# Single edits to a minibinder against the Mdmd(Y) MIF4G domain

The target was the MIF4G domain of the male determiner protein Mdmd(Y) from Musca domestica.

Target sequence: KKYIHGYINKVNVDSVAVITRKLLKDNIVRGRGVLCHSIIQAQATSPKFTHVYAAMVAIINSKFPNIGELLLKRLVIQFKRAFGCNDKTVCLTSSHFIAHLVNQRVAHEILALEILTLLIESPTDDNVEVAITFLKECGMKLTEVSSDRVGGIFELLKNILHQGKLDKRVQYMIKVLFQVRRDG

Starting binder sequence: MDIEKMSKEELVKAAKELAEKYKKGEQTPEDRELMYELLRAYYKRLKGDKDYEPYLQLARDAGIPLLN

Here is the predicted structure of the unmutated complex.
Amino acid sequence: KKYIHGYINKVNVDSVAVITRKLLKDNIVRGRGVLCHSIIQAQATSPKFTHVYAAMVAIINSKFPNIGELLLKRLVIQFKRAFGCNDKTVCLTSSHFIAHLVNQRVAHEILALEILTLLIESPTDDNVEVAITFLKECGMKLTEVSSDRVGGIFELLKNILHQGKLDKRVQYMIKVLFQVRRDG
Amino acid sequence: MDIEKMSKEELVKAAKELAEKYKKGEQTPEDRELMYELLRAYYKRLKGDKDYEPYLQLARDAGIPLLN
């Protein structure tokens, strides 16, 4: 419905708590499709507010887990299509949202590891950049739950870097990522 | 229920029961939270194991969104 889009378009750091409470008082189960579409579209348009949208989704998910599930399933489909079509922009925005949903415990950490594995097993410049950006957003959470799997991801990145086939900008991004991991 | 003291087998059994509730559309928000906790505990007990496919299939059966 139009009123759902109106609410979502007004979300920011200051308004998110009020708007979330208003949505929870309405019958959002009936409008869950429109709600999920609106949130995903707003996040894609304004990615710098992804953490705000993820926090709102976390609150909604605590009351209506089927809505959180629907949103996350749609994000996964969107990411998979973007990956298959080599759409870097959508890969970045969709994975960014998923990373913050992992941080909020709406998404299971294994989904994040699956995404990283997919990207790194086809290590184009774009895919490696998406993987590095994704790791920057949720890597601390992933290390907390699966340090051995994250360590394996970093070993694969090290091998990719040493092959010397990546664009120099992306090589630099990997080197910076390793420095950040070493320093803690 | 003390998840920290449960065996792998107990965790899998509990998760399978909640997965059946999910398939029937009967899972409450509390059940959903418990399912995620059970799966996370099971995953921790797999540290060092080479085969994660039984875990992944259990997560899929429970409706946990995964890549595949």
């Amino acid at each position: 419905k139009k009123y759902i889009h109106g609410y979502i378009n007004k979300v920011n750091v200051d308004s998110v708590a009020v708007i979330t409470r208003k949505l929870l008082k309405d019958n959002i189960v009936r409008g869950r499709g429109v709600l999920c579409h609106s949130i995903i579209q707003a996040q894609a348009t304004s990615p710098k507010f992804t953490h705000v949208y993820a926090a709102m989704v976390a609150i909604i998910n605590s009351k209506f887990p089927n809505i959180g599930e629907l949103l996350l399933k749609r994000l996964v489909i969107q990411f998979k299509r973007a990956f298959g079509c080599n759409d870097k922009t959508v890969c970045l925005t969709s994975s960014h949202f998923i990373a913050h949903l992992v941080n909020q415990r709406v998404a299971h950490e294994i989904l994040a590891l699956e995404i990283l594995t997919l990207l790194i097993e086809s290590p184009t410049d774009d895919n490696v950049e998406v993987a590095i950006t994704f790791l920057k957003e949720c890597g601390m959470k992933l290390t907390e739950v699966s340090s051995d799997r994250v360590g394996g991801i970093f070993e694969l990145l090290k091998n990719i870097l040493h092959q010397g086939k990546l664009d120099k900008r992306v090589q630099y991004m990997i080197k910076v990522l390793f420095q950040v991991r070493r320093d803690g | 229920m003390d998840i920290e003291k449960m065996s792998k087998e107990e965790l899998v059994k509990a998760a399978k029961e909640l997965a059946e509730k999910y398939k029937k559309g009967e899972q409450t928000p509390e059940d959903r939270e418990l399912m995620y906790e059970l799966l996370r505990a099971y995953y921790k007990r797999l540290k060092g194991d080479k085969d994660y496919e039984p875990y992944l299939q259990l997560a899929r059966d429970a409706g946990i969104p995964l890549l595949n």

All structures and binding outcomes described here were computed, and none was measured experimentally.

## P65F

Per the model, P65F moved binding sharply downward relative to the starting design, which served as the initial template. The binder's loop residue Pro65 had rested against target Leu72 and Lys73, whereas the variant could not be placed reliably on the target. The loop may need proline's compactness or its restraint on the backbone.

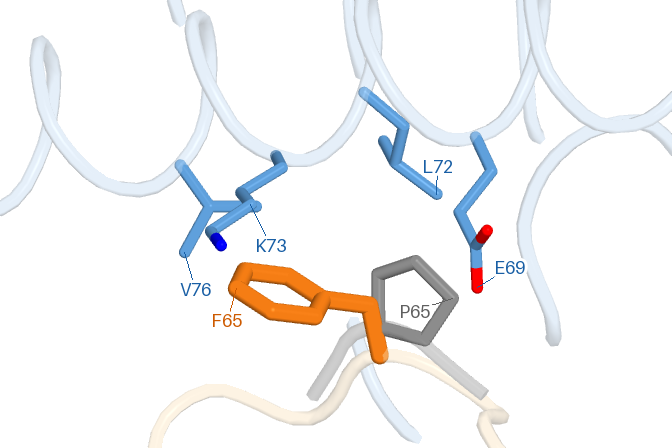
P65F is shown with the old side chain in gray, the new one in orange, and target Glu69, Leu72, Lys73 and Val76 in blue. These views use one predicted model apiece and draw its polar contacts as dashes; the text counts only contacts that most of the models share.

## N68H

With N68H, binding was predicted to be comparable to the template's, and the edit was not kept. The binder's terminal Asn68 only grazed target Lys80 and Glu114, and histidine only grazed Glu114. A new contact between binder Leu66 and target Leu111 brought no evident benefit.

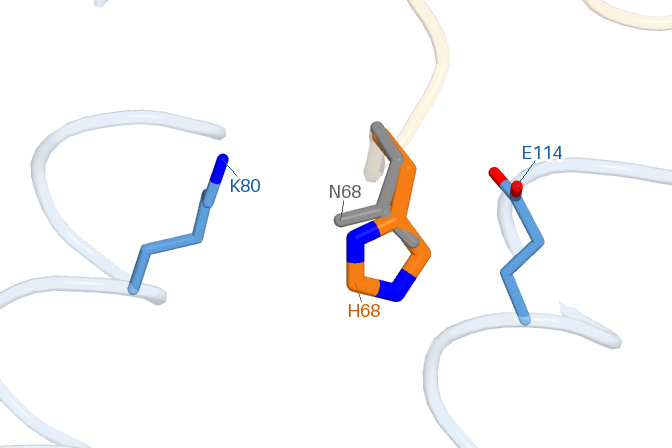
N68H is shown beside target Lys80 and Glu114.

## Y36F

The Y36F variant was expected to bind more tightly than the template, and it became the new template. In binder helix 2, Tyr36 had hydrogen-bonded to the backbone of target Val106 and leaned on His108. Phenylalanine lay along the target loop from Arg105 through His108, and its backbone hydrogen-bonded to His108. Removing the hydroxyl may have let the ring settle more fully against this loop.

Elsewhere, binder Glu33 gained a salt bridge to target Arg105, and binder Leu39 met target His108. Losses included the salt bridge from binder Arg32 to target Glu69.

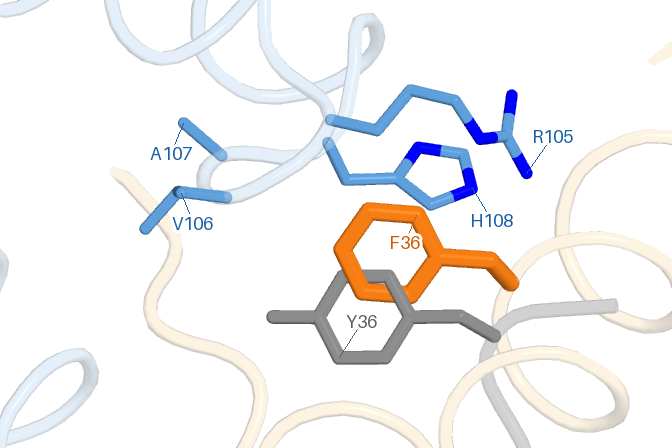
Y36F is shown with target Arg105, Val106, Ala107 and His108.

## L39Q

Modelled binding strength for the L39Q variant was far lower than for the Y36F template. Leu39 in binder helix 2 had sat against target His108, and with glutamine no dependable binding arrangement emerged. A polar amide may be costly to shield from water where a nonpolar side chain had fitted.

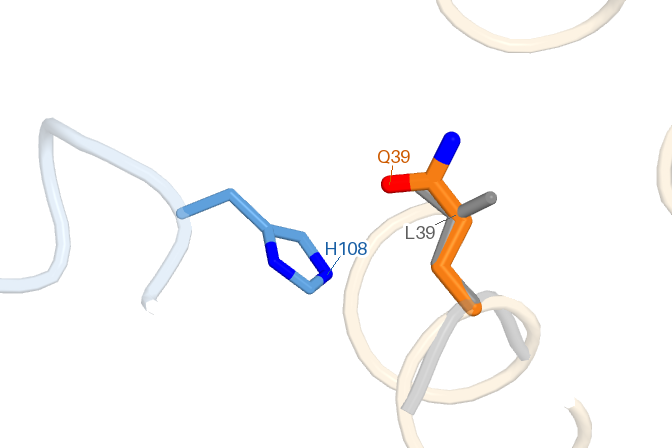
L39Q is shown next to target His108.

## E37K

After E37K, computed binding moved downward relative to the template. Glu37 in binder helix 2 had formed a salt bridge with target Arg105, while lysine found no lasting partner. Binder Glu33 also lost its bridge to that arginine, and binder Phe36 lost its backbone hydrogen bond to target His108. A positive charge near Arg105 plausibly unsettled the patch.

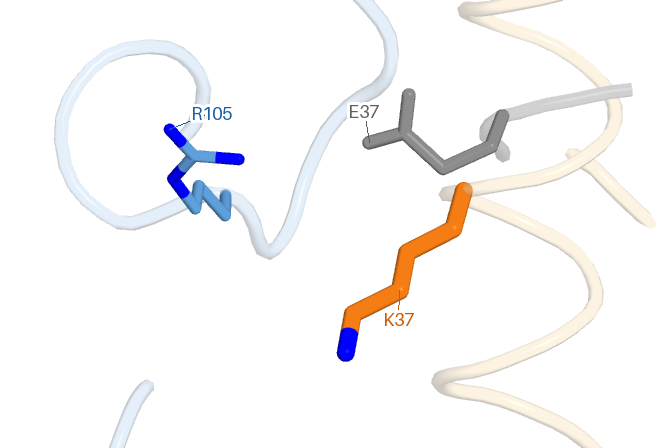
E37K is shown with target Arg105.

## L67R

With L67R in place, predicted binding was comparable, and the template was retained. Leu67 in the binder's terminal loop had nestled against target Lys80, Glu114, Ile115 and Leu118. Arginine packed only against Glu114 and Leu118 but preserved the backbone hydrogen bonds to Lys80 and Glu114. Those bonds, together with arginine's long aliphatic stem, may explain the tolerance.

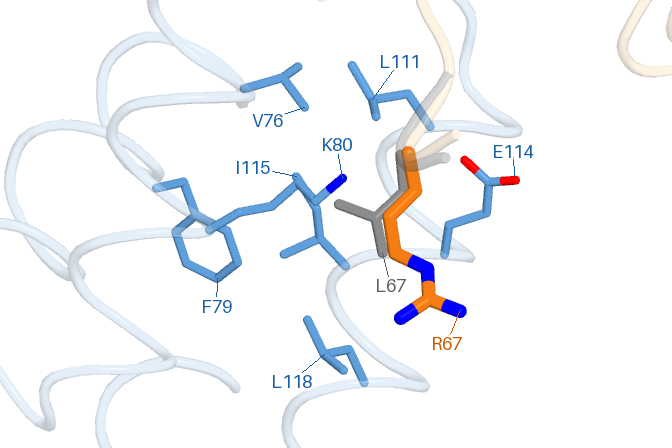
L67R is shown among target residues including Lys80, Glu114, Ile115 and Leu118.

## E33V

The E33V variant was expected to bind about as well as the template and was not carried forward. Valine removed the salt bridge between Glu33 of binder helix 2 and target Arg105, and made no persistent contact of its own. That bridge appeared dispensable, perhaps because binder Glu37 still paired with the same arginine.

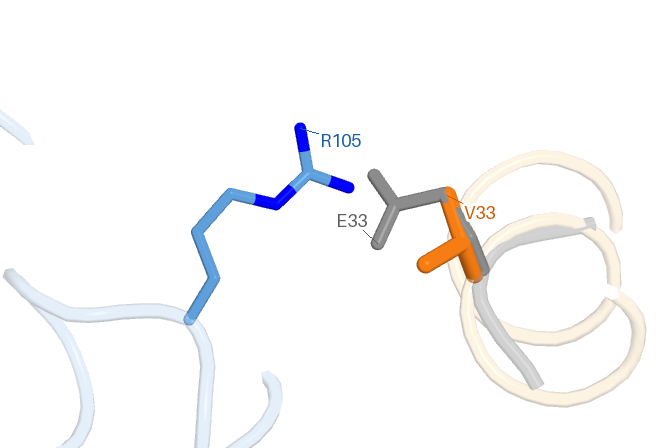
E33V is shown near target Arg105.

## L66V

Computed binding strength for the L66V variant seemed level with that of the template, which stayed in place. The binder's loop residue Leu66 had lain against target Ile110 and Leu111, and the shorter valine merely brushed these residues, Val76 and Glu114. New contacts, including binder Tyr55 against target Ile110, may have compensated.

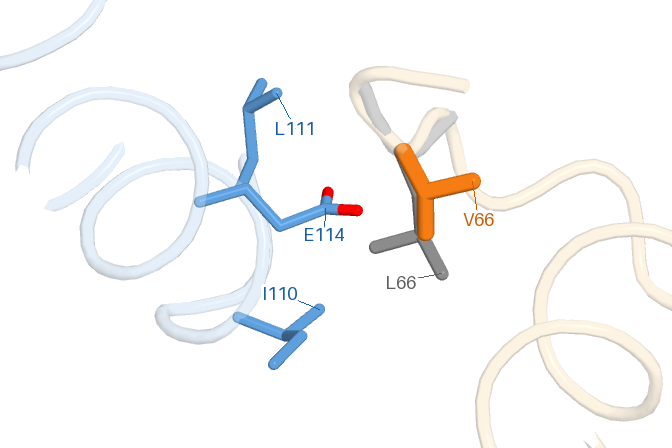
L66V is shown with target Ile110, Leu111 and Glu114.

## R40E

Per the model, R40E moved binding neither up nor down, and arginine was retained. Arg40 in binder helix 2 had formed a salt bridge with target Glu109 and touched Val145, while lying near the similarly charged Arg105. Glutamate reversed this arrangement, pairing with Arg105 and sitting against Glu109. Binder Glu33 and Glu37 lost their own bridges to Arg105. Attraction and repulsion may have roughly balanced with either residue.

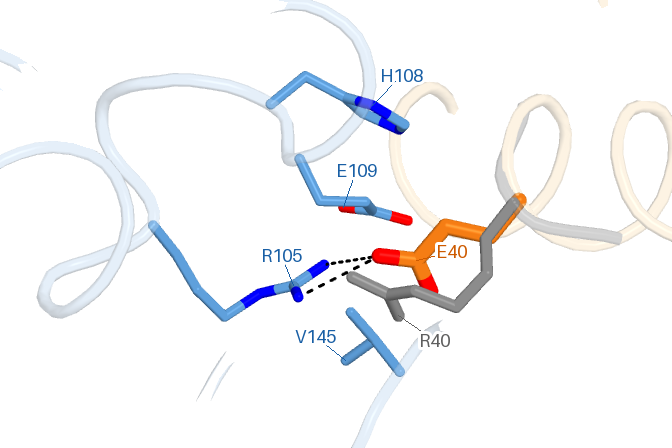
R40E is shown with target Arg105, His108, Glu109 and Val145.

## F36Q

With F36Q, binding was predicted to be much poorer than the template's. Binder Phe36 had covered the target loop from Arg105 to His108, but glutamine only skimmed it and lacked the backbone hydrogen bond to His108. The salt bridges from binder Glu33 and Glu37 to target Arg105 also disappeared. A flexible polar side chain apparently could not replace the ring's broad surface.

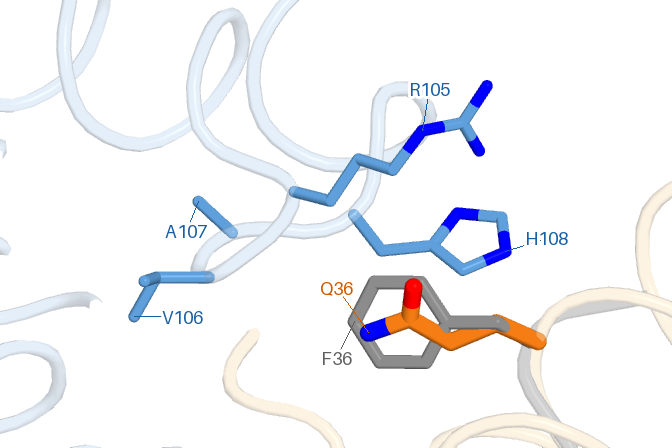
F36Q is shown with the target loop from Arg105 to His108.

## F36R

The F36R variant was expected to bind far less tightly than the template. Binder Arg36 hydrogen-bonded to the backbone of target Arg105 and Val106 and kept its own backbone bond to His108, but its packing narrowed to His108 alone. Together with the tyrosine and glutamine results, this suggested that nonpolar coverage of the loop mattered more than added hydrogen bonds.

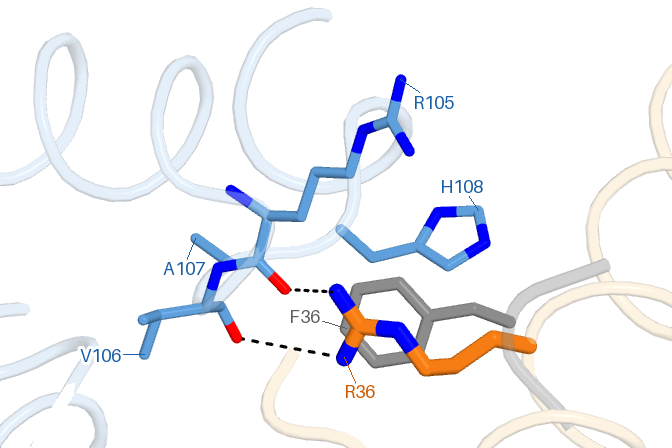
F36R is shown beside target Arg105, Val106, Ala107 and His108.

## P65Y

Predicted binding strength for the P65Y variant was lower than for the template. Binder Pro65 had fitted against target Glu69, Leu72 and Lys73, whereas tyrosine lay farther along that helix, on Lys73 and Val76. Binder Phe36 also lost contact with target Val106. As with P65F, a large aromatic residue seemed a poor substitute for the small, rigid proline.

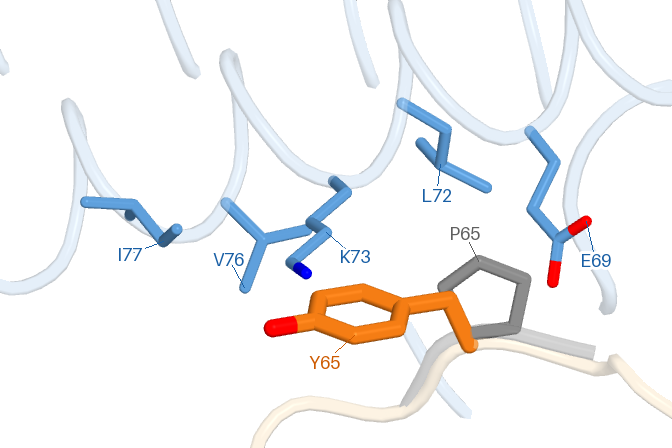
P65Y is shown with target Glu69, Leu72, Lys73, Val76 and Ile77.

## K47R

Modelled binding after K47R stayed roughly where it was, and the template was unchanged. At this binder loop position, lysine and arginine each formed a salt bridge with target Asp148. Either positive side chain appeared sufficient for that pairing.

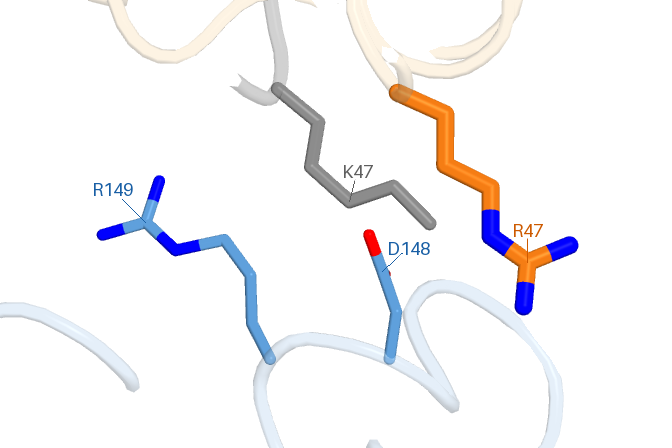
K47R is shown near target Asp148 and Arg149.

## Y43D

With Y43D, binding was predicted to be better, and this variant, carrying Y36F+Y43D, became the template. Tyr43 in binder helix 2 had lain against target Ile110, Leu113 and Arg149, with a backbone hydrogen bond to Arg149. Aspartate stayed against Arg149 only and formed a salt bridge with it. The charge pairing plausibly outweighed the lost aromatic contacts. In addition, binder Tyr55 now covered target Ile110, and binder Pro29 reached target Ser62 and Pro65.

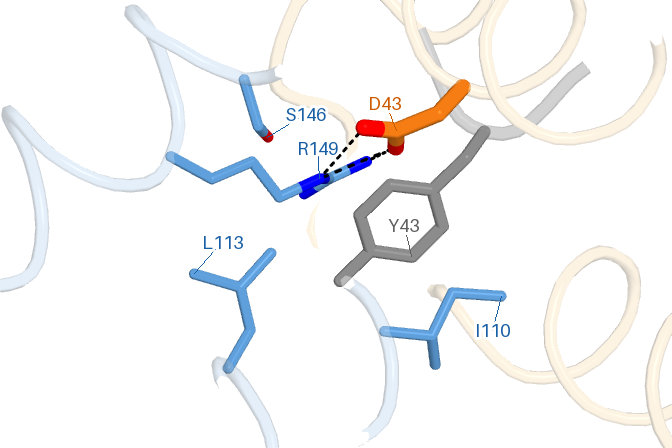
Y43D is shown with target Ile110, Leu113, Ser146 and Arg149.

## L39Q on the Y36F+Y43D template

This L39Q variant was expected to bind much less tightly than the template. Binder Leu39 had again rested on target His108, and glutamine again left the binder without a trustworthy placement. The same result in both backgrounds supported a preference for nonpolar character at this position.

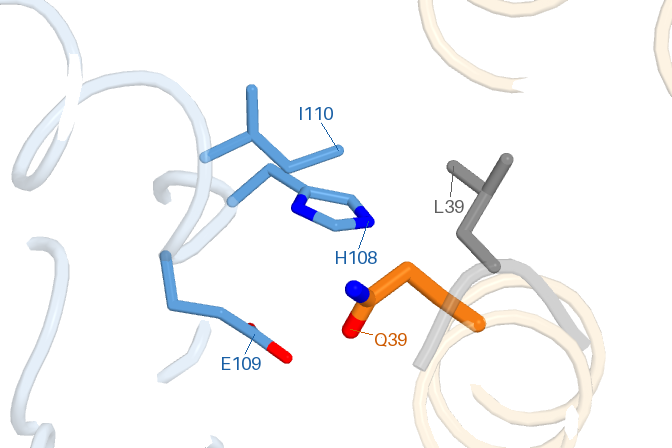
L39Q is shown with target His108, Glu109 and Ile110.

## D43N

Computed binding strength for the D43N variant was lower than for the template. Binder Asn43 hydrogen-bonded to target Ser146 and Arg149 but could not form aspartate's salt bridge. New contacts from binder Leu56 and Ala59 to target Ile110 did not make up the difference. Because the two side chains are similar in shape, the comparison pointed to charge as aspartate's advantage.

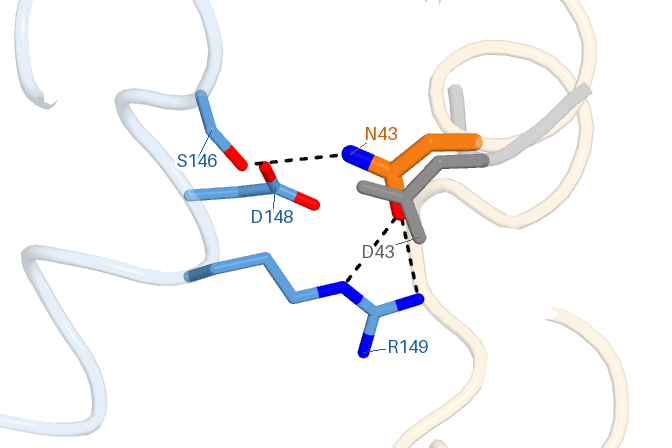
D43N is shown beside target Ser146, Asp148 and Arg149.

## D49E

Per the model, D49E shifted binding in neither direction, and the edit was set aside. The binder's loop residue Asp49 had scarcely reached target Arg149, and glutamate made no sustained contact. The position seemed too peripheral for this conservative edit to matter.

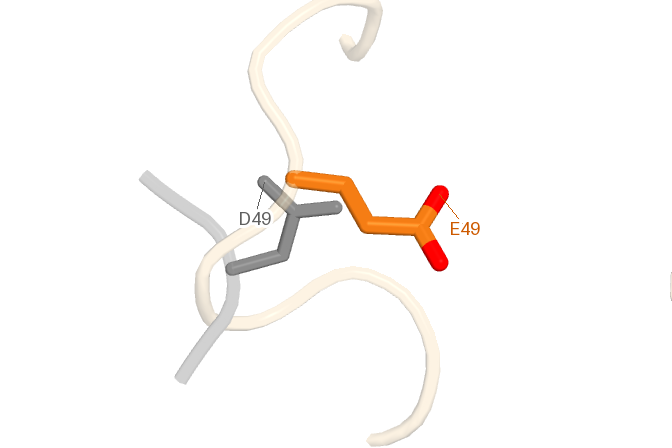
D49E is shown with no target residue close enough to be drawn.

## R40K

With R40K, binding was predicted to be far poorer than the template's. Binder Arg40 had paired with target Glu109 and touched Val145, while lysine held on to neither. Binder Tyr22 also separated from target Glu69, and binder Phe36 from target Val106. R40E had given up the same salt bridge without penalty on the earlier template, so the local contacts did not fully explain so large a drop.

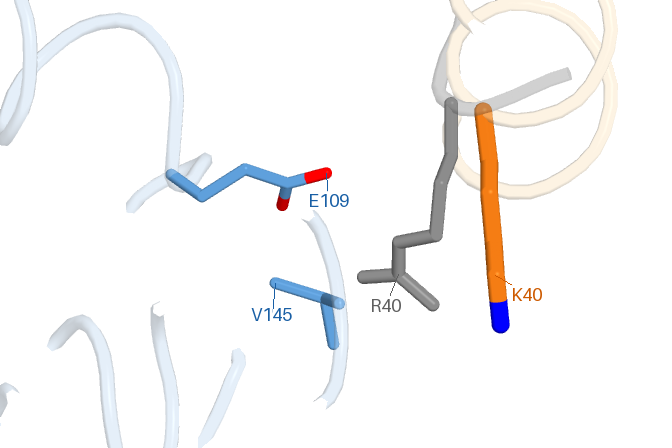
R40K is shown with target Glu109 and Val145.

## Y36F+Y43D and the target's preferences

The best design overall was Y36F+Y43D. It was predicted to bind far better than the starting design, and its interface was modelled with confidence.

Final binder sequence: MDIEKMSKEELVKAAKELAEKYKKGEQTPEDRELMFELLRAYDKRLKGDKDYEPYLQLARDAGIPLLN

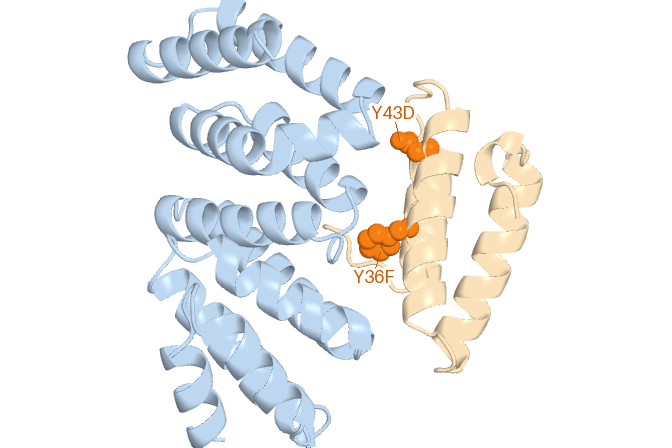
The final complex is shown with the target in pale blue, the binder in pale orange, and the Y36F+Y43D side chains as orange spheres.

In binder helix 2, the predictions favored a nonpolar aromatic ring at position 36 across the target's Arg105 to His108 loop, leucine at 39 against His108, and a negative charge at 43 facing Arg149. Glutamate was preferred to lysine at binder position 37, near target Arg105. Arginine suited position 40, where glutamate was also tolerated on the Y36F template.

In the binder's terminal loop, the predictions favored proline at 65 against target Glu69, Leu72 and Lys73. Binder position 67 accepted leucine or arginine, both of which kept backbone hydrogen bonds to target Lys80 and Glu114. Binder Tyr22, Pro29, Arg32, Tyr52 and Tyr55 also lined the modelled interface but were never edited, so their requirements remained unknown.

The edits tried at binder positions 33, 47, 49, 66 and 68 made little predicted difference. The predictions argued against glutamine or arginine at 36, lysine at 37 or 40, glutamine at 39, removal of the charge at 43, and bulky aromatic side chains at 65.